A phenylalanine on a target loop lay at the centre of the site, ringed by hydrophobic side chains of the binder. The target was PtpB, a low molecular weight protein-tyrosine-phosphatase from Staphylococcus aureus, and the binder was a 117-residue nanobody. All structures and binding effects here were computed, not measured.

Target sequence: MKILFVCTGNTCRSPLAESIAKEVMPNHQFESRGIFAVNNQGVSNYVEDLVEEHHLAETTLSQQFTEADLKADIILTMSYSHKELIEAHFGLQNHVFTLHEYVKEAGEVIDPYGGTKEMYVHTYEELVSLILKLKDIIC

Starting binder: QLQLVESGGGLVQAGGSLRLSCTASGSTSIMGWFRQGPGKEREFVAYILVKKGSTYYADSVKGRFTISRDNAKNTLYLQMNSLKSEDTAVYYCAAIPADIRLSAVVWGKGTRVTVSS

In silico complex, binder last:
């Protein structure tokens, strides 16, 4: 099963989700994309620090979401606005959800960009919780 | 080959206002503004869904900045009010072409905004 995580720039939330999911579920394929990504950028420093600290799978470079990515089995966005952007550009999709929606939780993954280390730690902890629930659903 | 041309950048005093423009050479489905401050990564400012007209803003600019579009001129605007020194950046126009077979986001060359105290 191939699963994509999607945020705006693919340097904070979605690549962190990718690294967590690869560590937790090594038998599935995980990638990440940004709706407005500058291709081939590294992750934010705080994300790199979290990945190193928690011994997660190595981070990947940013990639823009394209039509070809609609071939993934499931697309999990960090927020409702990302889901709306995909639907506005490509039309309604049966396999696009927010990560919260897919695991039957309320809310969205808050953008930590420009914030403190503590905000990035909170984002990490929330993503771990959501991805463990994702594992219970797809495994 | 969609092209984007920004204009309207300049030097402005804190508390002042500035309006940025971005003209697109072709049809777009989504347009937005991003900015890159000195020593910082490029960050989201605002975007607009061209057909629906729905707008979205970064928390740091809500209530101060307004994104809008003139359909007839194929031009995106960013009205920036109550400017702060933190708003100093190169501002980039971004667009996703209307043709879904075109895969890449298109970026403008940017326009510099400097907010002096």
């Amino acid at each position: 099963m191939k699963i994509l995580f999607v945020c705006t720039g693919n340097t904070c939330r979605s690549p962190l989700a990718e690294s967590i999911a690869k560590e937790v579920m090594p038998n599935h394929q995980f990638e990440s994309r940004g709706i407005f990504a500058v291709n081939n950028q590294g992750v934010s420093n705080y994300v790199e620090d979290l990945v190193e600290e928690h011994h997660l799978a190595e981070t990947t470079l940013s990639q823009q979401f394209t039509e070809a990515d609609l071939k993934a089995d499931i697309i999990l966005t960090m927020s409702y606005s990302h889901k709306e952007l995909i639907e506005a550009h490509f039309g309604l999709q049966n396999h696009v959800f927010t990560l919260h929606e897919y695991v039957k939780e309320a809310g969205e993954v808050i953008d930590p960009y420009g914030g403190t280390k503590e905000m990035y730690v909170h984002t990490y902890e929330e993503l771990v919780s959501l991805i463990l629930k994702l594992k219970d659903i797809i495994c | 080959q969609l092209q984007l041309v920004e204009s309207g950048g300049g030097l402005v005093q804190a508390g002042g206002s500035l309006r940025l423009s971005c003209t697109a050479s072709g049809s777009t489905s989504i347009m937005g503004w991003f900015r890159q401050g000195p020593g910082k990564e490029r960050e989201f400012v605002a975007y607009i869904l061209v057909k629906k007209g729905s707008t979205y803003y970064a928390d740091s600019v809500k209530g101060r900045f307004t994104i809008s579009r003139d359909n007839a001129k194929n031009t995106l605007y960013l009205q920036m009010n109550s400017l702060k020194s933190e708003d100093t950046a190169v501002y980039y126009c971004a667009a996703i072409p209307a043709d879904i077979r075109l895969s890449a986001v298109v970026w403008g060359k940017g326009t510099r905004v400097t907010v002096s105290s």

Numbering ran sequentially along each chain, without an antibody scheme. The central residue, target Phe36, initially touched binder Ile30, Phe34, Tyr47, Ala94, Ile96 and Val105. Beside it, a target helix presented Ser81, Glu84, Leu85, Ala88, His89 and Phe90. A script chose the binder mutations, and each variant was built on and compared with the baseline, the best design up to that point.

## Variant 1

Predicted consequence of p.Leu49Val, p.Ile96Ala and p.Ile100Tyr: weakened binding. Binder Val49 kept target Leu85 but no longer reached Glu84 or Ala88, and binder Ala96 let go of target Phe36 and His89. Binder Tyr100 traded packing against target Glu67, His89 and Phe90 for a backbone hydrogen bond to His89. Lost packing was the likely cost, and the baseline stood.

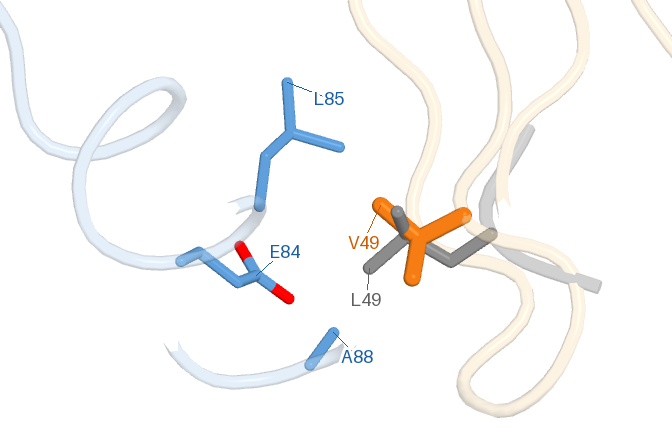
The p.Leu49Val site, with the old side chain gray, the new one orange, and target Glu84, Leu85 and Ala88 blue. Throughout, dashed lines are the polar contacts of just the one model drawn; some don't hold up in repeat predictions, and the text doesn't count them.

## Variant 2

The modelled complex suggested that p.Ser54Arg with p.Ile96Met tightened binding. Binder Ser54 had only grazed target Glu84, whereas the long, positive arginine lay against it and formed a salt bridge. Binder Met96 kept target Phe36 and His89 and also reached Ile35. Either mutation could have helped, and both were carried forward.

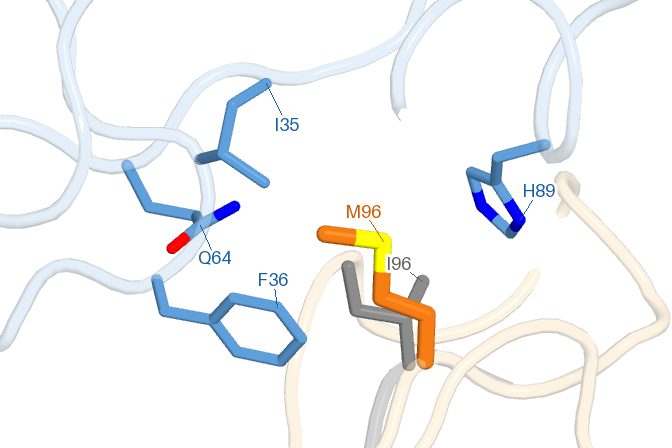
The p.Ile96Met site with target Ile35, Phe36, Gln64 and His89.

## Variant 3

Adding p.Met96Tyr was expected to make binding tighter. Tyrosine retained methionine's contacts with target Ile35, Phe36 and His89, added Leu85, and hydrogen-bonded to Gln64 and the Ile35 backbone. A ring tipped with a hydroxyl appeared to suit this hydrophobic pocket and its polar groups. This variant became the baseline.

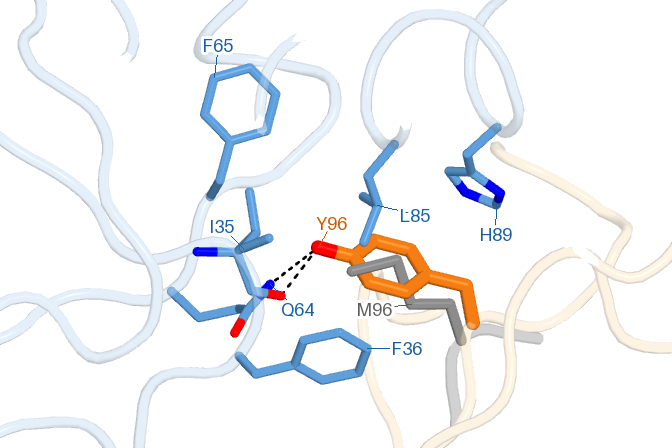
The p.Met96Tyr site among target Ile35, Phe36, Gln64, Leu85 and His89.

## Variant 4

On this prediction, p.Tyr47His, p.Ala98Tyr and p.Val105Tyr would make binding far weaker. The binder could not be placed reliably, so its new contacts were unknown. Binder Tyr47 had rested on target Ile35, Phe36 and Leu85 and hydrogen-bonded to Ser81. Binder Val105 had met target Phe36 and Gln64, while binder Ala98 had skimmed target His89. Losing the tyrosine or crowding Phe36 could have been responsible, and the mutations were dropped.

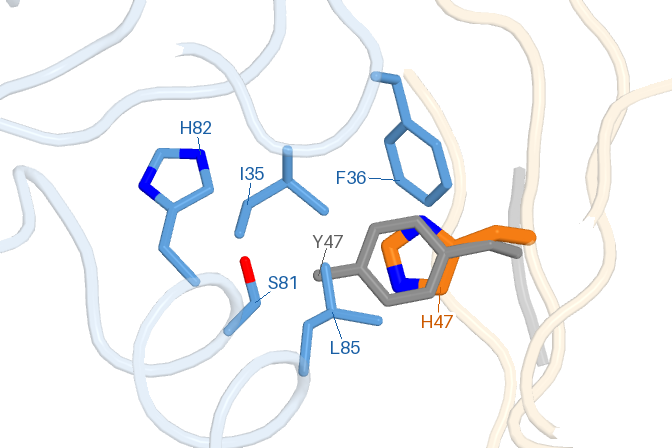
The p.Tyr47His site with target Ile35, Phe36, Ser81, His82 and Leu85.

## Variant 5

The complex bearing p.Ile30Leu, p.Ala94Glu and p.Tyr96Val was predicted to be far looser than the baseline, and no trustworthy arrangement emerged. All three original side chains had touched target Phe36. A charge beside that ring, or a valine unable to make tyrosine's hydrogen bonds, plausibly disrupted the core. None was kept.

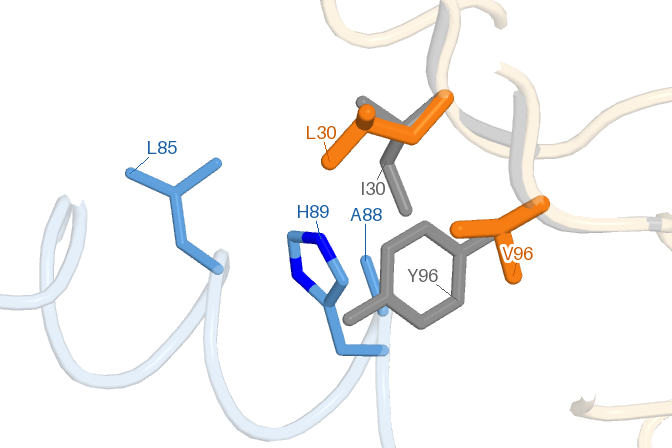
The p.Tyr96Val and p.Ile30Leu sites near target Leu85, Ala88 and His89, with the old binder laid onto the new pose.

## Variant 6

In the model, p.Arg54Ser, p.Tyr96Leu and p.Ile100Pro left the binder holding the target less tightly. The salt bridge to target Glu84 disappeared, and binder Leu96 kept only its packing with target Phe36 and His89. Binder Pro100 hardly met target Glu67, His89 or Phe90. The cost could not be divided among these losses, and the baseline remained.

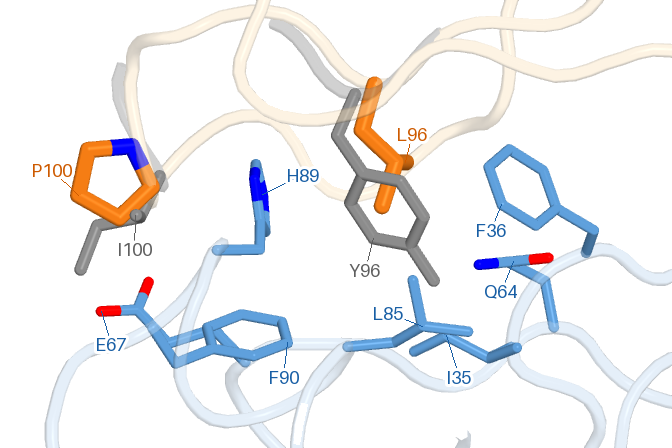
The p.Tyr96Leu and p.Ile100Pro sites with target Phe36, Gln64, Glu67, His89 and Phe90.

## Variant 7

Predicted consequence of p.Tyr56Asn: roughly preserved binding. Binder Tyr56 had leaned on target Ser81 and hydrogen-bonded to Glu84, while asparagine merely brushed Ser81. Those contacts seemed dispensable, or were offset by shifts such as binder Tyr47 settling against target Ser81. The baseline kept Tyr56.

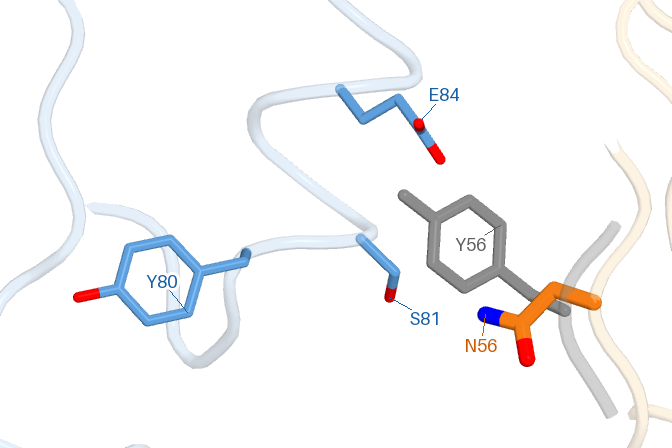
The p.Tyr56Asn site beside target Tyr80, Ser81 and Glu84.

## Variant 8

The modelled complex suggested that p.Tyr96Leu alone greatly loosened binding. Leucine still touched target Phe36 and His89, but lost Ile35, Leu85 and the hydrogen bonds. Binder Tyr47 also came away from target Ile35 and Phe36. Binder Tyr96, which was retained, thus seemed to support nearby packing as well as making its own contacts.

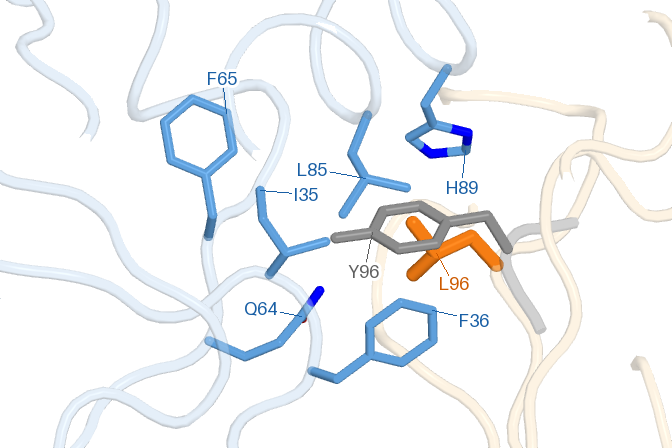
The p.Tyr96Leu site among target Ile35, Phe36, Gln64, Leu85 and His89.

## Variant 9

Adding p.Arg54Ser and p.Ile100Val was expected to make binding weaker. Serine gave up the salt bridge to target Glu84, and valine, one carbon smaller than isoleucine, scarcely reached target Glu67, His89 and Phe90. Reach may have mattered at both positions, and neither mutation was adopted.

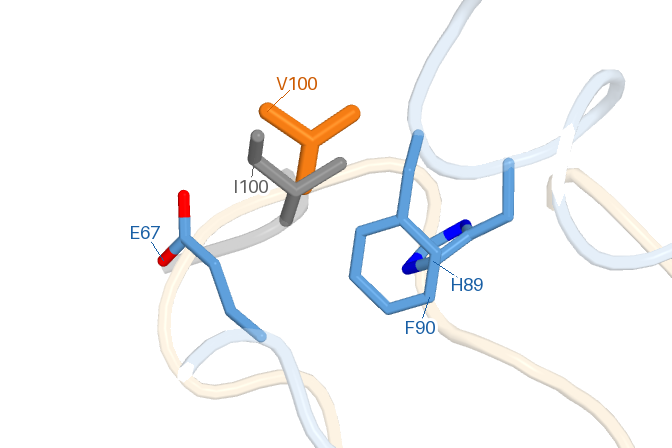
The p.Ile100Val site with target Glu67, His89 and Phe90.

## Variant 10

On this prediction, p.Ser29Thr, p.Tyr96Leu and p.Ile100Val would make binding slightly weaker. Binder Thr29 preserved the hydrogen bond to target His89. Binder Leu96 touched only that histidine, and binder Val100 kept target His89 and Phe90 but lost Glu67. Binder Ser103 gained a hydrogen bond to target His89, though the contacts did not clearly explain why the penalty was so much milder than for p.Tyr96Leu alone. The baseline stood.

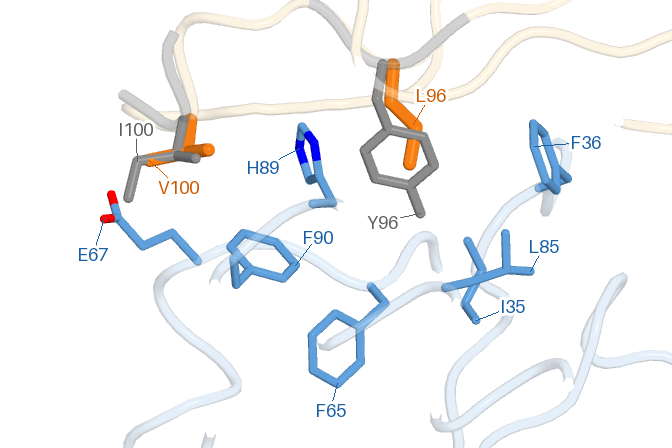
The p.Tyr96Leu and p.Ile100Val sites with target Phe36, Glu67, Leu85, His89 and Phe90.

## Variant 11

The complex bearing p.Ser29Asn, p.Ile30Met and p.Ile100Tyr was computed to be looser than the baseline. Binder Asn29 still hydrogen-bonded to target His89, and binder Tyr100 this time kept isoleucine's partners. Binder Met30 left target Phe36 and picked up Ala88, a possible cause that was not tested alone. The variant was set aside.

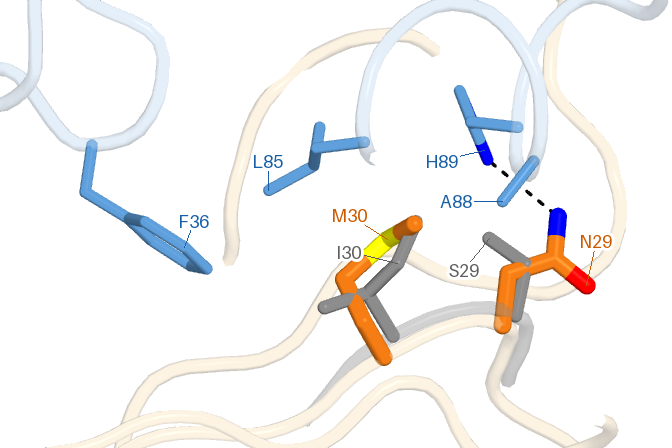
The p.Ile30Met and p.Ser29Asn sites with target Phe36, Leu85, Ala88 and His89.

## Variant 12

In the model, p.Arg54Ser with p.Arg101Ala left the binder holding slightly less tightly. Binder position 101 was marginal to target Glu67 both before and after, so the lost salt bridge to target Glu84 was the likelier cause. The baseline was unchanged.

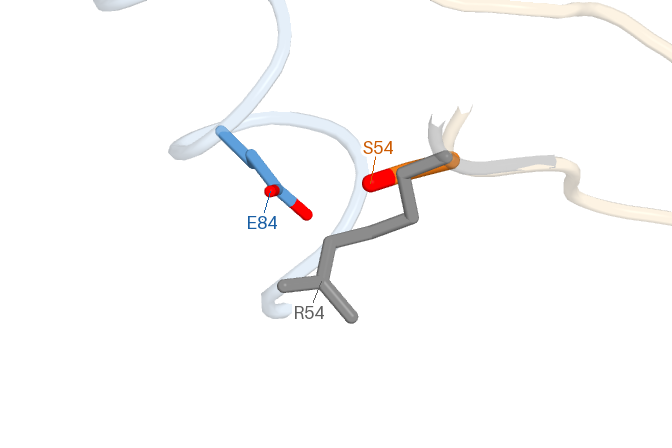
The p.Arg54Ser site beside target Glu84.

## Variant 13

Predicted consequence of p.Tyr47His and p.Ala104His: greatly weakened binding. Binder His47 stayed against target Phe36 and Leu85 but lost Ile35 and the hydrogen bonds to Ser81, presumably for want of tyrosine's reach. Binder His104 left target Thr66 and only grazed Gln64. Binder Lys52 also lost its salt bridge to target Glu84, and binder Tyr96 its hydrogen bond to target Gln64. Neither mutation could be singled out, and both were dropped.

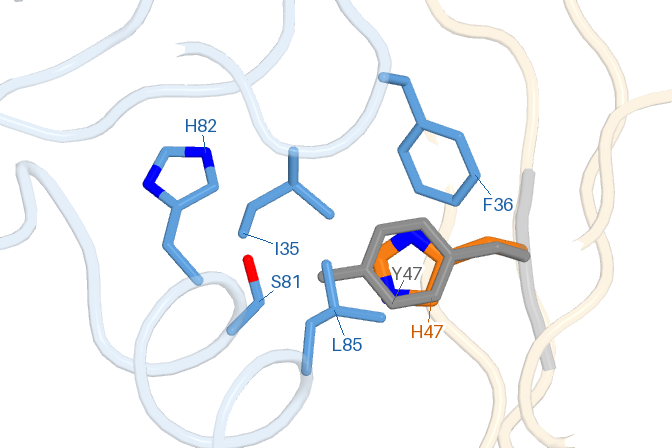
The p.Tyr47His site among target Ile35, Phe36, Ser81, His82 and Leu85.

## Variant 14

The modelled complex suggested that p.Tyr96Leu with p.Ile100Pro loosened binding. Binder Leu96 touched only target His89, and proline largely withdrew from target Glu67, His89 and Phe90. The result resembled variant 6, so keeping binder Arg54 apparently could not make up for these losses. The baseline held.

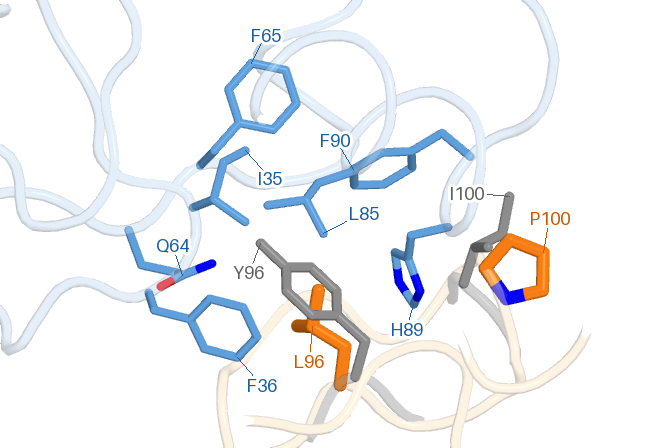
The p.Tyr96Leu and p.Ile100Pro sites with target Ile35, Phe36, Gln64, His89 and Phe90.

## Variant 15

Adding p.Ile30Val, p.Arg101Ala and p.Leu102Ser was expected to make binding slightly tighter. Binder Val30 kept target Phe36 and Leu85 while releasing His89, and binder positions 101 and 102 remained peripheral. Binder Tyr47 and Leu49 gained packing along the target helix, but binder Ile100 lost target His89 and binder Ala104 lost target Thr66. These exchanges offered no clear reason for the small gain. All three mutations entered the baseline.

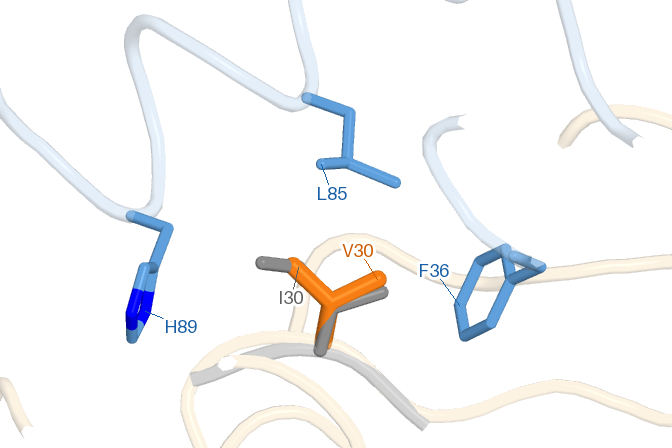
The p.Ile30Val site with target Phe36, Leu85 and His89.

## Variant 16

On this prediction, p.Arg54Ile and p.Tyr96Ile would make binding far weaker. Uncharged binder Ile54 could not pair with target Glu84. Binder Ile96 retained target Phe36 and His89 but lost the hydrogen bonds and wider packing, much as leucine had in variant 8. Both mutations were discarded.

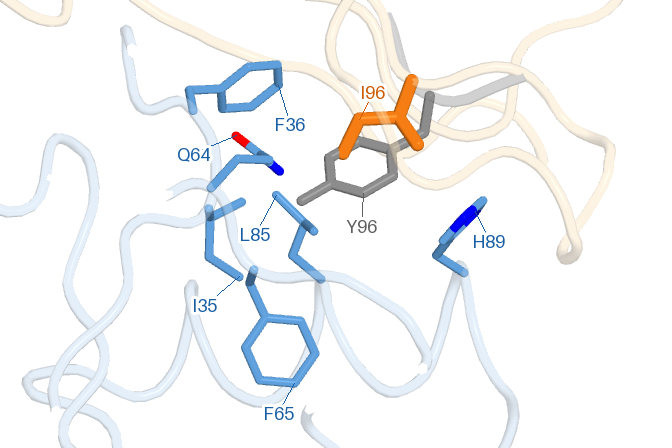
The p.Tyr96Ile site among target Ile35, Phe36, Gln64, Leu85 and His89.

## What the predictions favored

The best design was variant 15, predicted to bind far better than the start. It differed from the start by p.Ile30Val, p.Ser54Arg, p.Ile96Tyr, p.Arg101Ala and p.Leu102Ser.

Final binder: QLQLVESGGGLVQAGGSLRLSCTASGSTSVMGWFRQGPGKEREFVAYILVKKGRTYYADSVKGRFTISRDNAKNTLYLQMNSLKSEDTAVYYCAAYPADIASSAVVWGKGTRVTVSS

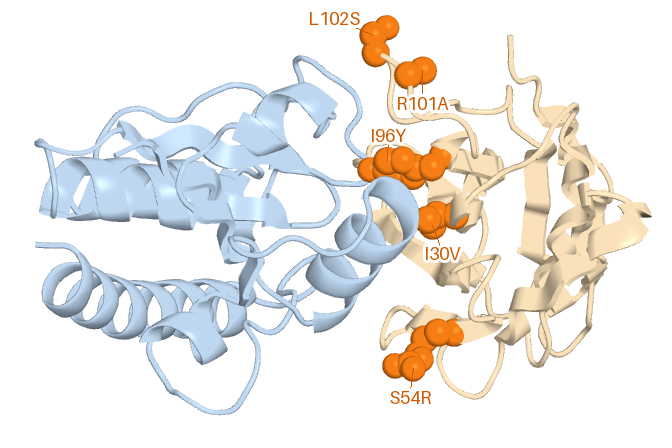
The whole final complex, with the target pale blue, the binder pale orange and side chains that differ from the start as orange spheres.

The predictions favored a hydrophobic enclosure for target Phe36, built from binder Val30, Phe34, Tyr47, Ala94, Tyr96, Val105 and Trp107. The firmest preference was for tyrosine at binder position 96, where it outperformed methionine and leucine in single mutations, probably by combining broad packing with hydrogen bonds to target Gln64 and the Ile35 backbone. Binder Tyr47 appeared to play a similar role at target Ser81, although it was never mutated alone.

Along the target helix, the favored design paired binder Arg54 with target Glu84, apparently for a modest benefit, and offered target His89 a small hydrogen-bonding side chain at binder position 29. Isoleucine or valine suited binder position 30, while positions 56, 101 and 102 tolerated change. Isoleucine was the safest choice at binder position 100, though it was only replaced alongside other mutations and was not among the final steady contacts.

The predictions argued against aliphatic residues at binder position 96 and, less certainly, against histidine at 47, losing the positive charge at 54, or introducing charge or bulk beside target Phe36 at binder positions 94 and 105.